# Fitting a minibinder to a 3-amino-5-hydroxybenzoic acid synthesis related protein

How can a small helical protein cover exposed tryptophan and leucine side chains while accommodating the charges and backbone polar groups around them? That was the problem posed by this site on the 3-amino-5-hydroxybenzoic acid synthesis related protein from Actinomycetes. All structures here were predicted, and each effect on binding was inferred by scoring the modelled interface rather than measured.

Target sequence: MTTAVLFDLDGTIIDSEPIATQAFRAAYVECGGLGEAPVDRFLAMAGRPFEEIVAELRLPPAIVGRFRSRSQEQAHKVQIFPGMWRVLTEAARRGARIGVITGKDRPRTEHVMSLLGLTSVCHDLVTPSDPPRPKPAPDGVWWLCERFDVAPRNAILIGDSCADIAAGNAAGVRTVACLWGAGRLDDLKAEGPDQFVSSPWQLDAMLRDLLEDPS

Starting minibinder, 91 residues: MIKAYFEFLFKRMKEAFDPKIVKPVKDYYEKNPISEKLLGGLNILLQDKIDGIKDPEFIRDLIKIVFDNNPDMSEKDKKFLLDLLDLIVKE

In silico complex, binder last:
């Protein structure tokens, strides 16, 4: 039986929040934003497509291009969270299908994954432009399950944001909330994930139990 | 830019690997253009050193997936990555 293990990228696999925050602040100011950039509200919507976040915050659409440009300038400084390379490689070695589901646009996602070698271990990718509706809707999760030929009951979605947990719950997959990323614990609890993990090492242990080496 | 990406990665490699591993990487960079796909391969080796499963056969398979996904990658770059992995395994 094949298991699909689906991951959010930013805040789950890669530690990109400092870069994203700096880029958002710069784009906000450069596009005429007054006062302090609404970083807390921006981070609360992590995992959703940036265009939707900009619209929700009632910010000028020009911010989208500026944010992406500022993020791209510093892409080389993004690192995989300690422990997550092991999580991915152990799951893949045990026969899991590894998918990425992200609110990040496809050009930036492919770029950072290529730079970090993640394309070698991640078997497929869904970005906001691929499914009819992006996270928190379940469509991207169903998209990956279908492409992997895996029923949702045999899939796990691992993410750090409410958008991830909502998408996974709506899709009928097991949901695991990661506590090292953007989401606040109380917000994540309210979304009702099946499990919490406080570190990549705890996640590795959980996945090893679920995926058990063939024997 | 590719150069800035390489310099950041190379600094991290110097921190993680014995100079015997690092020197060939520096020599190659000085003599050859560096592609984005070569950087991805080097990152696989770095990341496995830092936080890996220490399974050389599996890591070789991951590197070959980079080759399969990038058929335009030069044979010189492919050979360099595999030779570097062999050198790392000897340690």
């Amino acid at each position: 039986m094949t298991t699909a293990v689906l991951f959010d990228l930013d805040g789950t696999i890669i530690d990109s929040e400092p870069i994203a925050t700096q880029a958002f602040r710069a784009a906000y100011v450069e596009c005429g934003g007054l006062g302090e950039a609404p970083v807390d509200r921006f981070l609360a919507m992590a995992g959703r497509p940036f265009e939707e976040i900009v619209a929700e915050l009632r910010l000028p659409p020009a911010i989208v291009g500026r944010f992406r440009s500022r993020s791209q300038e510093q892409a080389h400084k993004v690192q995989i969270f300690p422990g997550m390379w092991r999580v991915l490689t152990e799951a893949a070695r045990r026969g899991a299908r590894i998918g990425v589901i992200t609110g990040k646009d496809r050009p930036r996602t492919e770029h950072v994954m290529s730079l970090l070698g993640l394309t070698s271990v991640c078997h497929d990718l869904v970005t906001p432009s691929d499914p009819p509706r992006p996270k928190p809707a379940p469509d991207g999760v169903w998209w990956l399950c279908e492409r992997f030929d895996v029923a949702p009951r045999n899939a796990i979605l691992i993410g750090d944001s409410c958008a991830d947990i909502a998408a996974g719950n709506a899709a009928g997959v097991r949901t695991v909330a990661c506590l090292w990323g953007a989401g606040r614990l109380d917000d994540l609890k309210a979304e009702g994930p099946d499990q919490f993990v406080s570190s990549p090492w705890q996640l590795d242990a959980m996945l090893r139990d679920l995926l058990e080496d063939p024997s | 830019m590719i150069k800035a990406y390489f310099e950041f990665l190379f600094k991290r490699m110097k921190e993680a690997f014995d100079p015997k591993i690092v020197k060939p990487v520096k020599d190659y960079y000085e003599k050859n253009p560096i592609s984005e796909k070569l950087l991805g391969g080097l990152n696989i080796l770095l990341q496995d050193k830092i936080d890996g499963i220490k399974d050389p056969e599996f890591i070789r398979d991951l590197i070959k997936i980079v080759f399969d996904n990038n058929p335009d990658m030069s044979e010189k770059d492919k050979k360099f990555l595999l030779d570097l992995l062999d050198l790392i395994v000897k340690e």

In the starting model, binder helix 1 lay near target H76 and Q79, and helix 3 ran from target L115 to W85. The following loop and helix 4 met the target's R86–R93 stretch and S120. Each variant was made by mutating the baseline, meaning the best binder design so far, and was compared with it.

## 1. I44→T

Binder I44, in helix 3, rested against target W85 and G117. With threonine there, computed binding went down sharply, and the baseline stayed. The binder could no longer be placed reliably. A smaller, more polar side chain probably made a poor cover for the tryptophan ring.

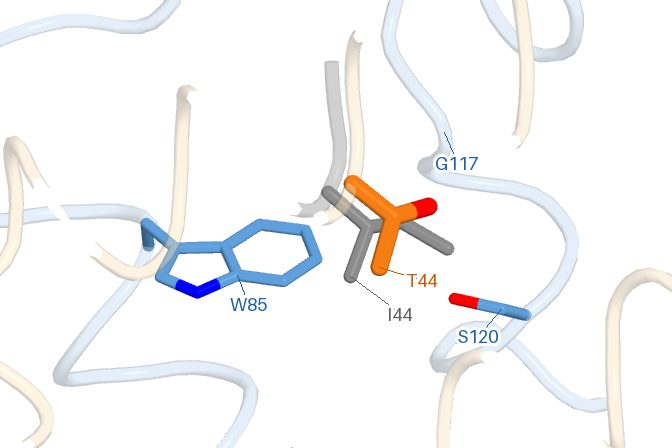
I44→T laid onto the earlier pose near target W85, G117 and S120, with the old side chain gray, the new one orange and target residues blue. Each close-up shows one of several predicted models, with close polar atoms joined by dashes; some don't hold up in repeat predictions, and the text doesn't count them.

## 2. G40→N + Q47→E

In helix 3, binder G40 grazed target S114, L115 and G117, while binder Q47 lay against target I80 and W85. The pair ranked far lower and was dropped. No dependable binding geometry emerged. Asparagine may have crowded a close approach, or glutamate may have buried a charge beside nonpolar groups, but neither mutation was tested alone.

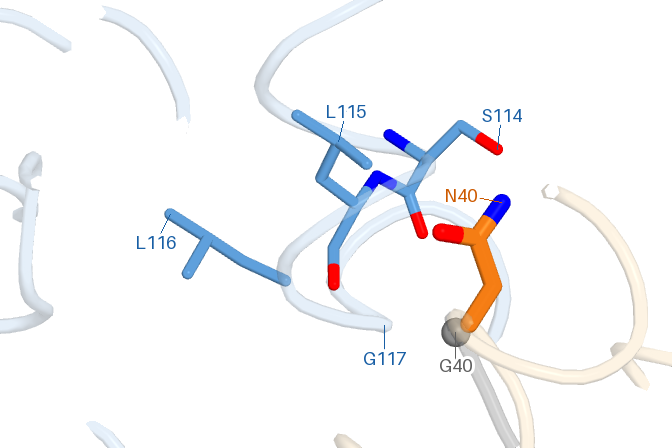
G40→N laid onto the earlier pose, with target S114, L115, L116 and G117.

## 3. N69→K

Binder N69, in helix 4, made only glancing contact with target T119. The predicted effect of lysine was positive, and this variant became the baseline. K69 hydrogen-bonded to the backbone of target T119, although binder F8 lost its contact with target H76. The longer side chain plausibly brought a donor within reach of a carbonyl that asparagine had not engaged.

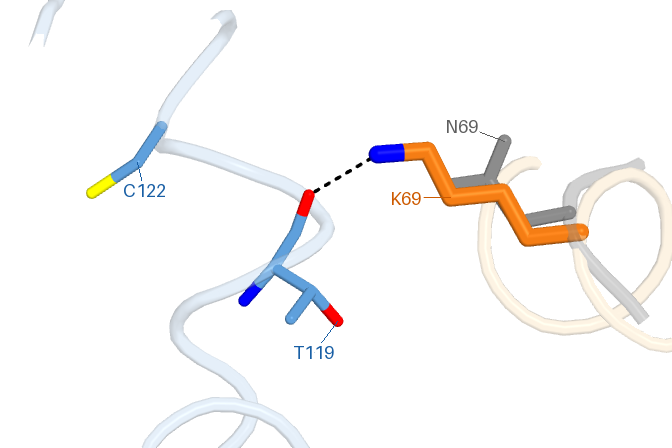
N69→K beside target T119 and C122.

## 4. D48→V + I65→Y

Binder D48, in helix 3, brushed target W85, and binder I65, in helix 4, sat against target S120. The variant was far inferior by the score and was discarded. Its position on the target was uncertain. Tyrosine may have been too bulky, or valine may have weakened helix 3; their effects could not be separated.

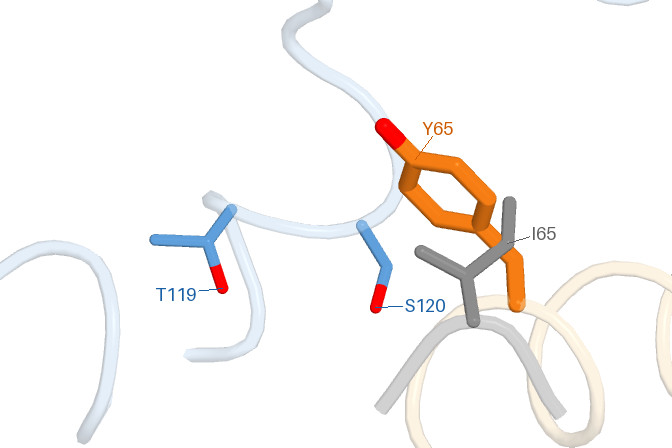
I65→Y laid onto the earlier pose, with target T119 and S120.

## 5. A4→K

Binder A4, in helix 1, touched target H76. Computed binding went up with lysine, which joined K69 in the baseline. K4 still touched H76, binder F8 regained its contact with that histidine, and binder Y5 lost its packing against target H111. Attraction to nearby target E73 may have helped, though no salt bridge was seen.

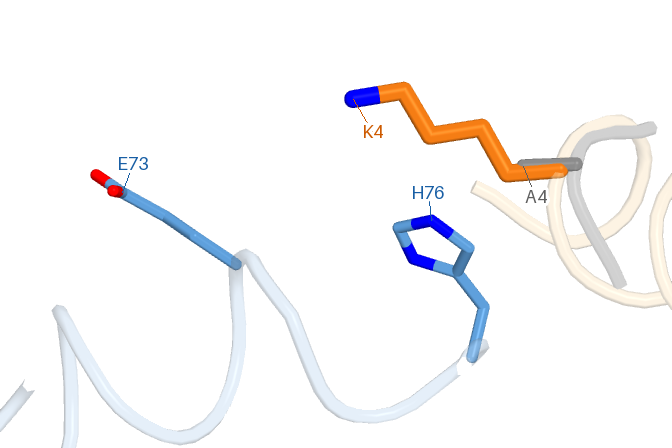
A4→K with target E73 and H76.

## 6. F8→H + D51→S

Binder F8, in helix 1, lay across target H76, K77 and Q79. Binder D51, in helix 3, sat against target G83 and hydrogen-bonded to its backbone. The variant ranked lower and was not kept.

H8 formed a hydrogen bond with target Q79, while S51 only skimmed target W85 and R86. Binder R12 lost its bond to Q79, and binder G52 and I53 lost their contacts with R86. Histidine may have competed with R12, and serine may have loosened the adjoining loop, but the cost could not be assigned to either.

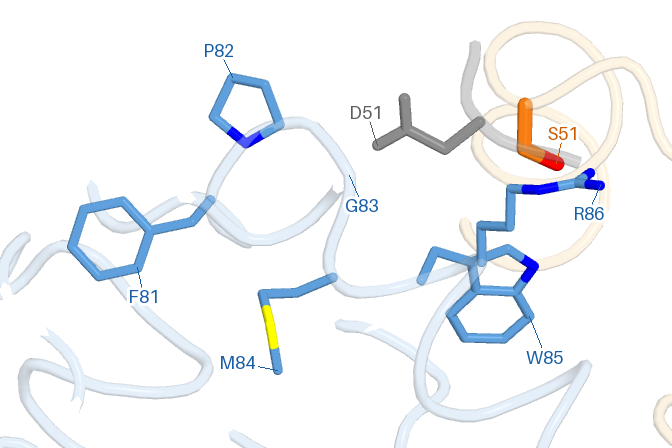
D51→S with target residues F81 through R86.

## 7. K4→E + R12→F

In helix 1, binder K4 touched target H76, and binder R12 both leaned on and hydrogen-bonded to target Q79. The predicted effect was strongly negative, leaving the baseline unchanged. E4 kept the H76 contact, but F12 found no consistent partner. Contacts of binder Y5 with target A75 and binder L39 with target L115 also disappeared. Removing two positive charges and adding a negative one may have suited the surface around target E73 poorly.

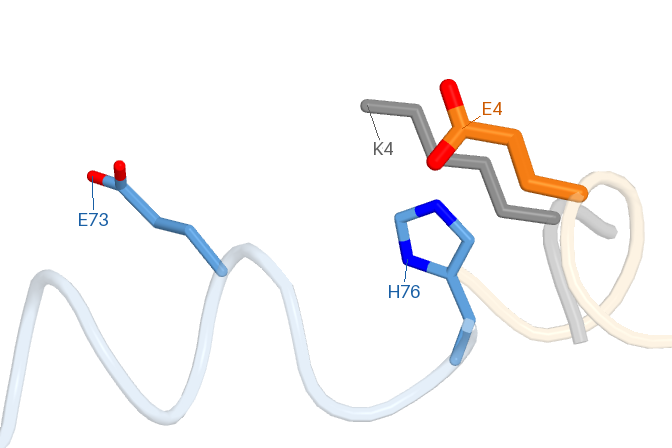
K4→E with target E73 and H76.

## 8. R12→F

This time phenylalanine alone replaced binder R12, the hydrogen-bond partner of target Q79. Computed binding went down, so arginine stayed. F12 lay against Q79 without a hydrogen bond, and binder Y5 regained contact with target H111. Arginine's charge or flexibility may have mattered here. The loss was smaller than in variant 7, suggesting that K4→E had done additional harm there.

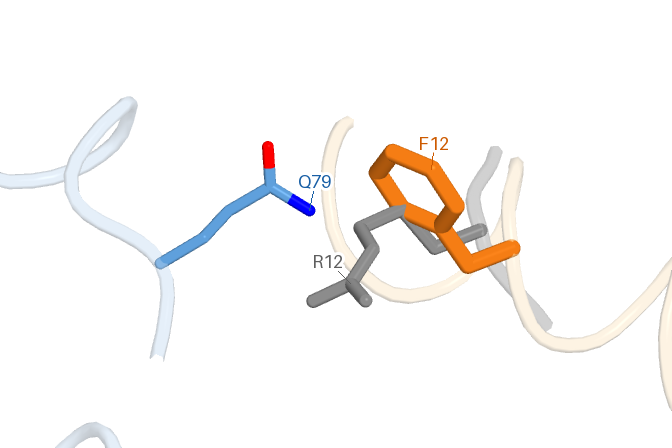
R12→F beside target Q79.

## 9. I44→Y

Tyrosine put a large aromatic ring where binder I44 met target W85 and G117. The variant ranked far lower and was set aside. The prediction gave no trustworthy arrangement of the complex. Together with the threonine result, this suggested a snug site that preferred a medium-sized, fully nonpolar side chain.

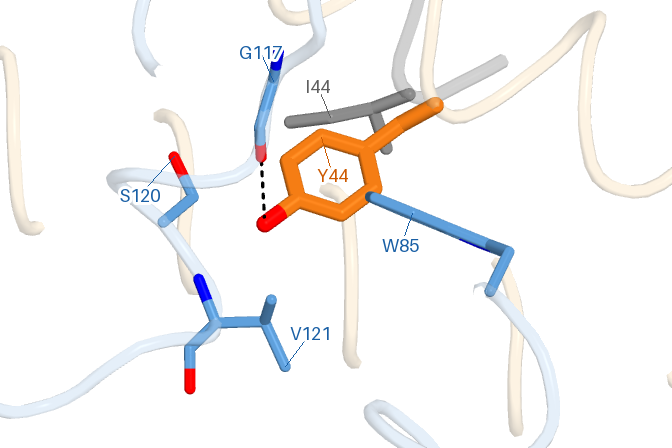
I44→Y with target W85, G117, S120 and V121.

## 10. G52→V

Binder G52, in the loop after helix 3, hydrogen-bonded through its backbone to target R86. Valine was far inferior by the score, and glycine was retained. The variant had no well-defined placement. Glycine can adopt backbone angles that are costly for branched residues, so valine probably distorted the turn or collided with the target.

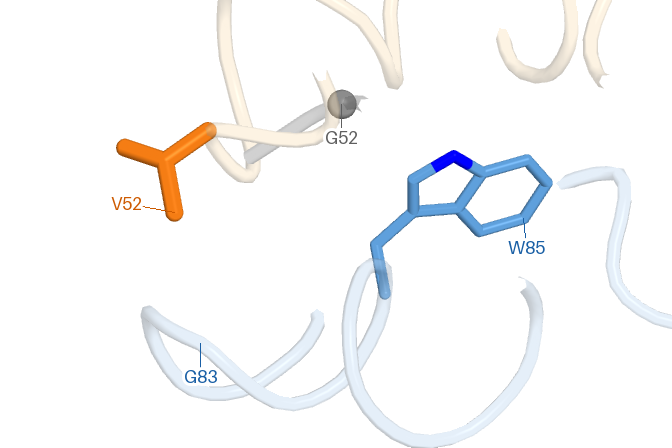
G52→V laid onto the earlier pose, near target G83 and W85.

## 11. R12→Y

Binder R12, which touched and hydrogen-bonded to target Q79, was changed to tyrosine. The predicted effect was large and negative, and the mutation was rejected. Y12 nevertheless kept both interactions with Q79, while binder Y5 lost contact with target A75. These contacts did not explain why tyrosine fared worse than phenylalanine, but a hydrogen bond alone was apparently no substitute for arginine.

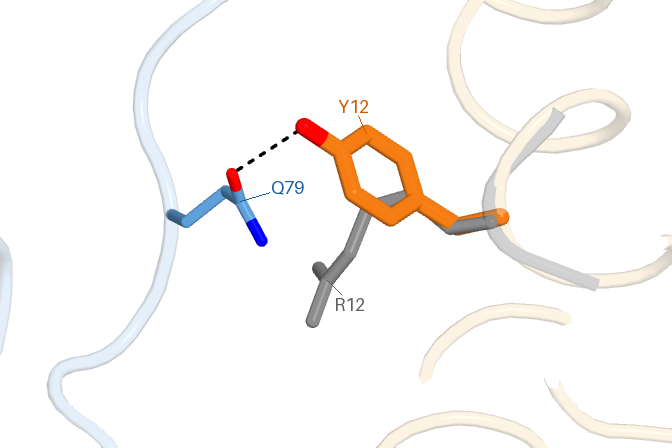
R12→Y beside target Q79.

## 12. D51→V

Valine replaced binder D51, whose partner was the backbone of target G83. Computed binding went down steeply, and the baseline held. No reliable pose remained to inspect. Target G83 lies just before a helix, where exposed backbone amides often welcome a carboxylate. Valine's side chain cannot accept such a bond, and the shorter serine in variant 6 had not preserved it either.

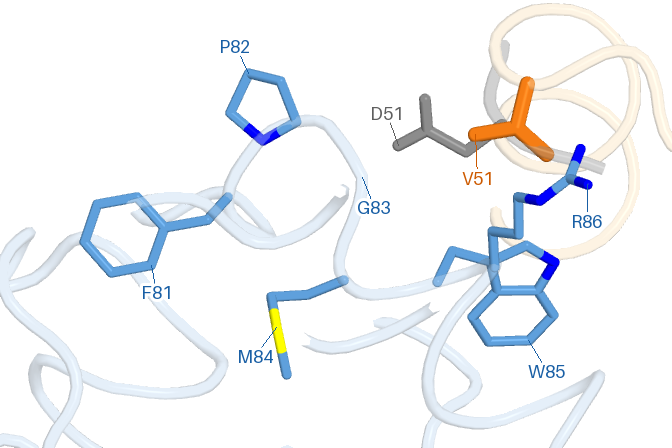
D51→V with target residues F81 through R86.

## 13. N43→E

Binder N43, in helix 3, hydrogen-bonded to the backbone of target L115 and rested on target L116. Glutamate ranked far lower and was not carried forward. E43 still touched L116 but lacked the hydrogen bond, and binder I53 lost contact with target E90. Asparagine had probably donated its bond to a backbone carbonyl, which a charged glutamate cannot do.

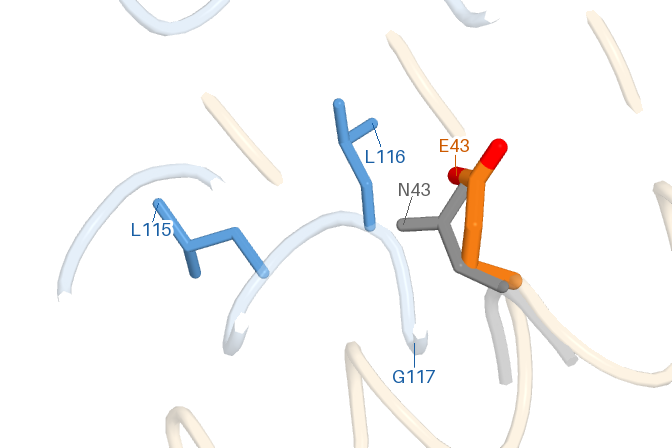
N43→E with target L115, L116 and G117.

## 14. I2→Y + F8→V

Binder I2, in the N-terminal loop, had no lasting target contact, whereas binder F8 spanned target H76, K77 and Q79. The pair was superior by the score, and both mutations entered the baseline.

Y2 settled against target L115, V8 only grazed H76 and Q79, and binder E36 gained a hydrogen bond to target S114. Added cover for the leucine may have outweighed the reduced contact at position 8, but neither mutation could be credited alone.

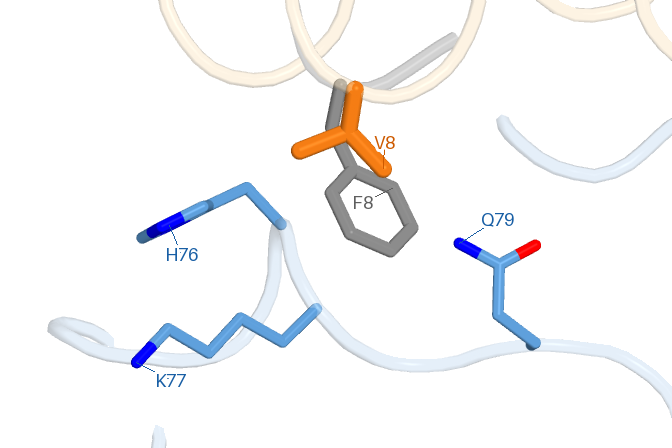
F8→V with target H76, K77 and Q79.

## 15. I53→V

Binder I53, in the loop after helix 3, lay against target E90 and R93. With valine, computed binding was essentially unchanged, and the baseline kept isoleucine. V53 held both contacts and also touched target T89. Either branched hydrocarbon seemed able to cover the nonpolar parts of these side chains.

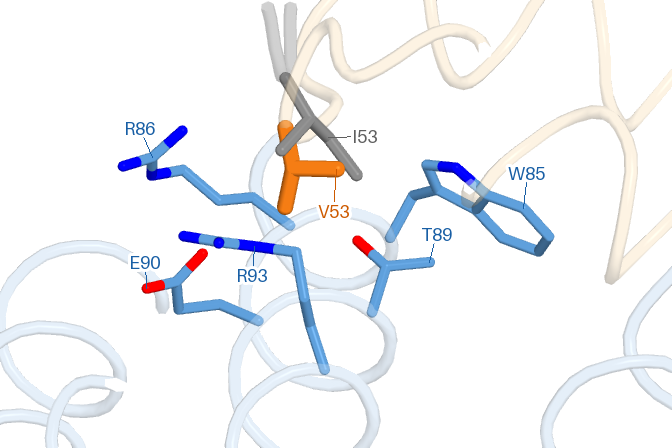
I53→V with target W85, R86, T89, E90 and R93.

## The resulting design

The best design carried I2→Y + A4→K + F8→V + N69→K. It ranked far higher than the start, and its interface was predicted with confidence.

Final sequence: MYKKYFEVLFKRMKEAFDPKIVKPVKDYYEKNPISEKLLGGLNILLQDKIDGIKDPEFIRDLIKIVFDKNPDMSEKDKKFLLDLLDLIVKE

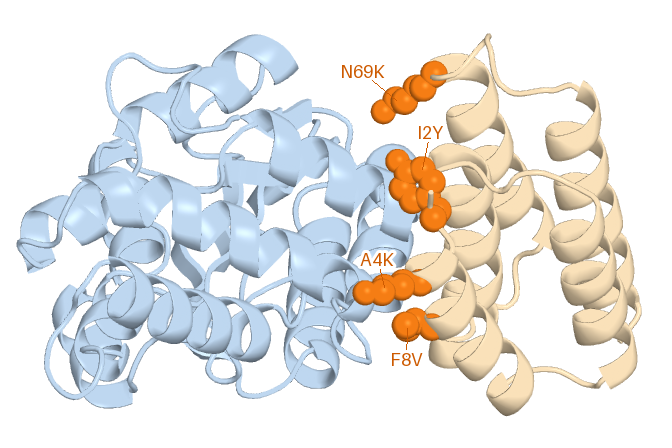
The whole final complex, with the target pale blue, the binder pale orange and side chains that differ from the start shown as orange spheres.

## What this target wants from a binder

The predictions favored preserving helix 3 and the turn after it. That meant a medium-sized aliphatic residue at binder position 44 against target W85, an amide at 43 for the target L115 backbone, aspartate at 51 for the target G83 backbone, and glycine at 52 beside target R86. Binder Q47, F58, L62 and I65 added packing, though their individual contributions were not tested.

Predicted gains came around this core. Lysine was favored at binder position 69, reaching the target T119 backbone, and at 4, beside target H76. Tyrosine at 2, against target L115, was favored in combination with valine at 8. Arginine remained the preferred residue at 12, facing target Q79, while 53 accepted isoleucine or valine.

The predictions argued against threonine or tyrosine at binder position 44, glutamate at 43, valine at 51 or 52, aromatic rings at 12 and probably a negative charge at 4. G40→N + Q47→E, D48→V + I65→Y and F8→H + D51→S were disfavored as pairs.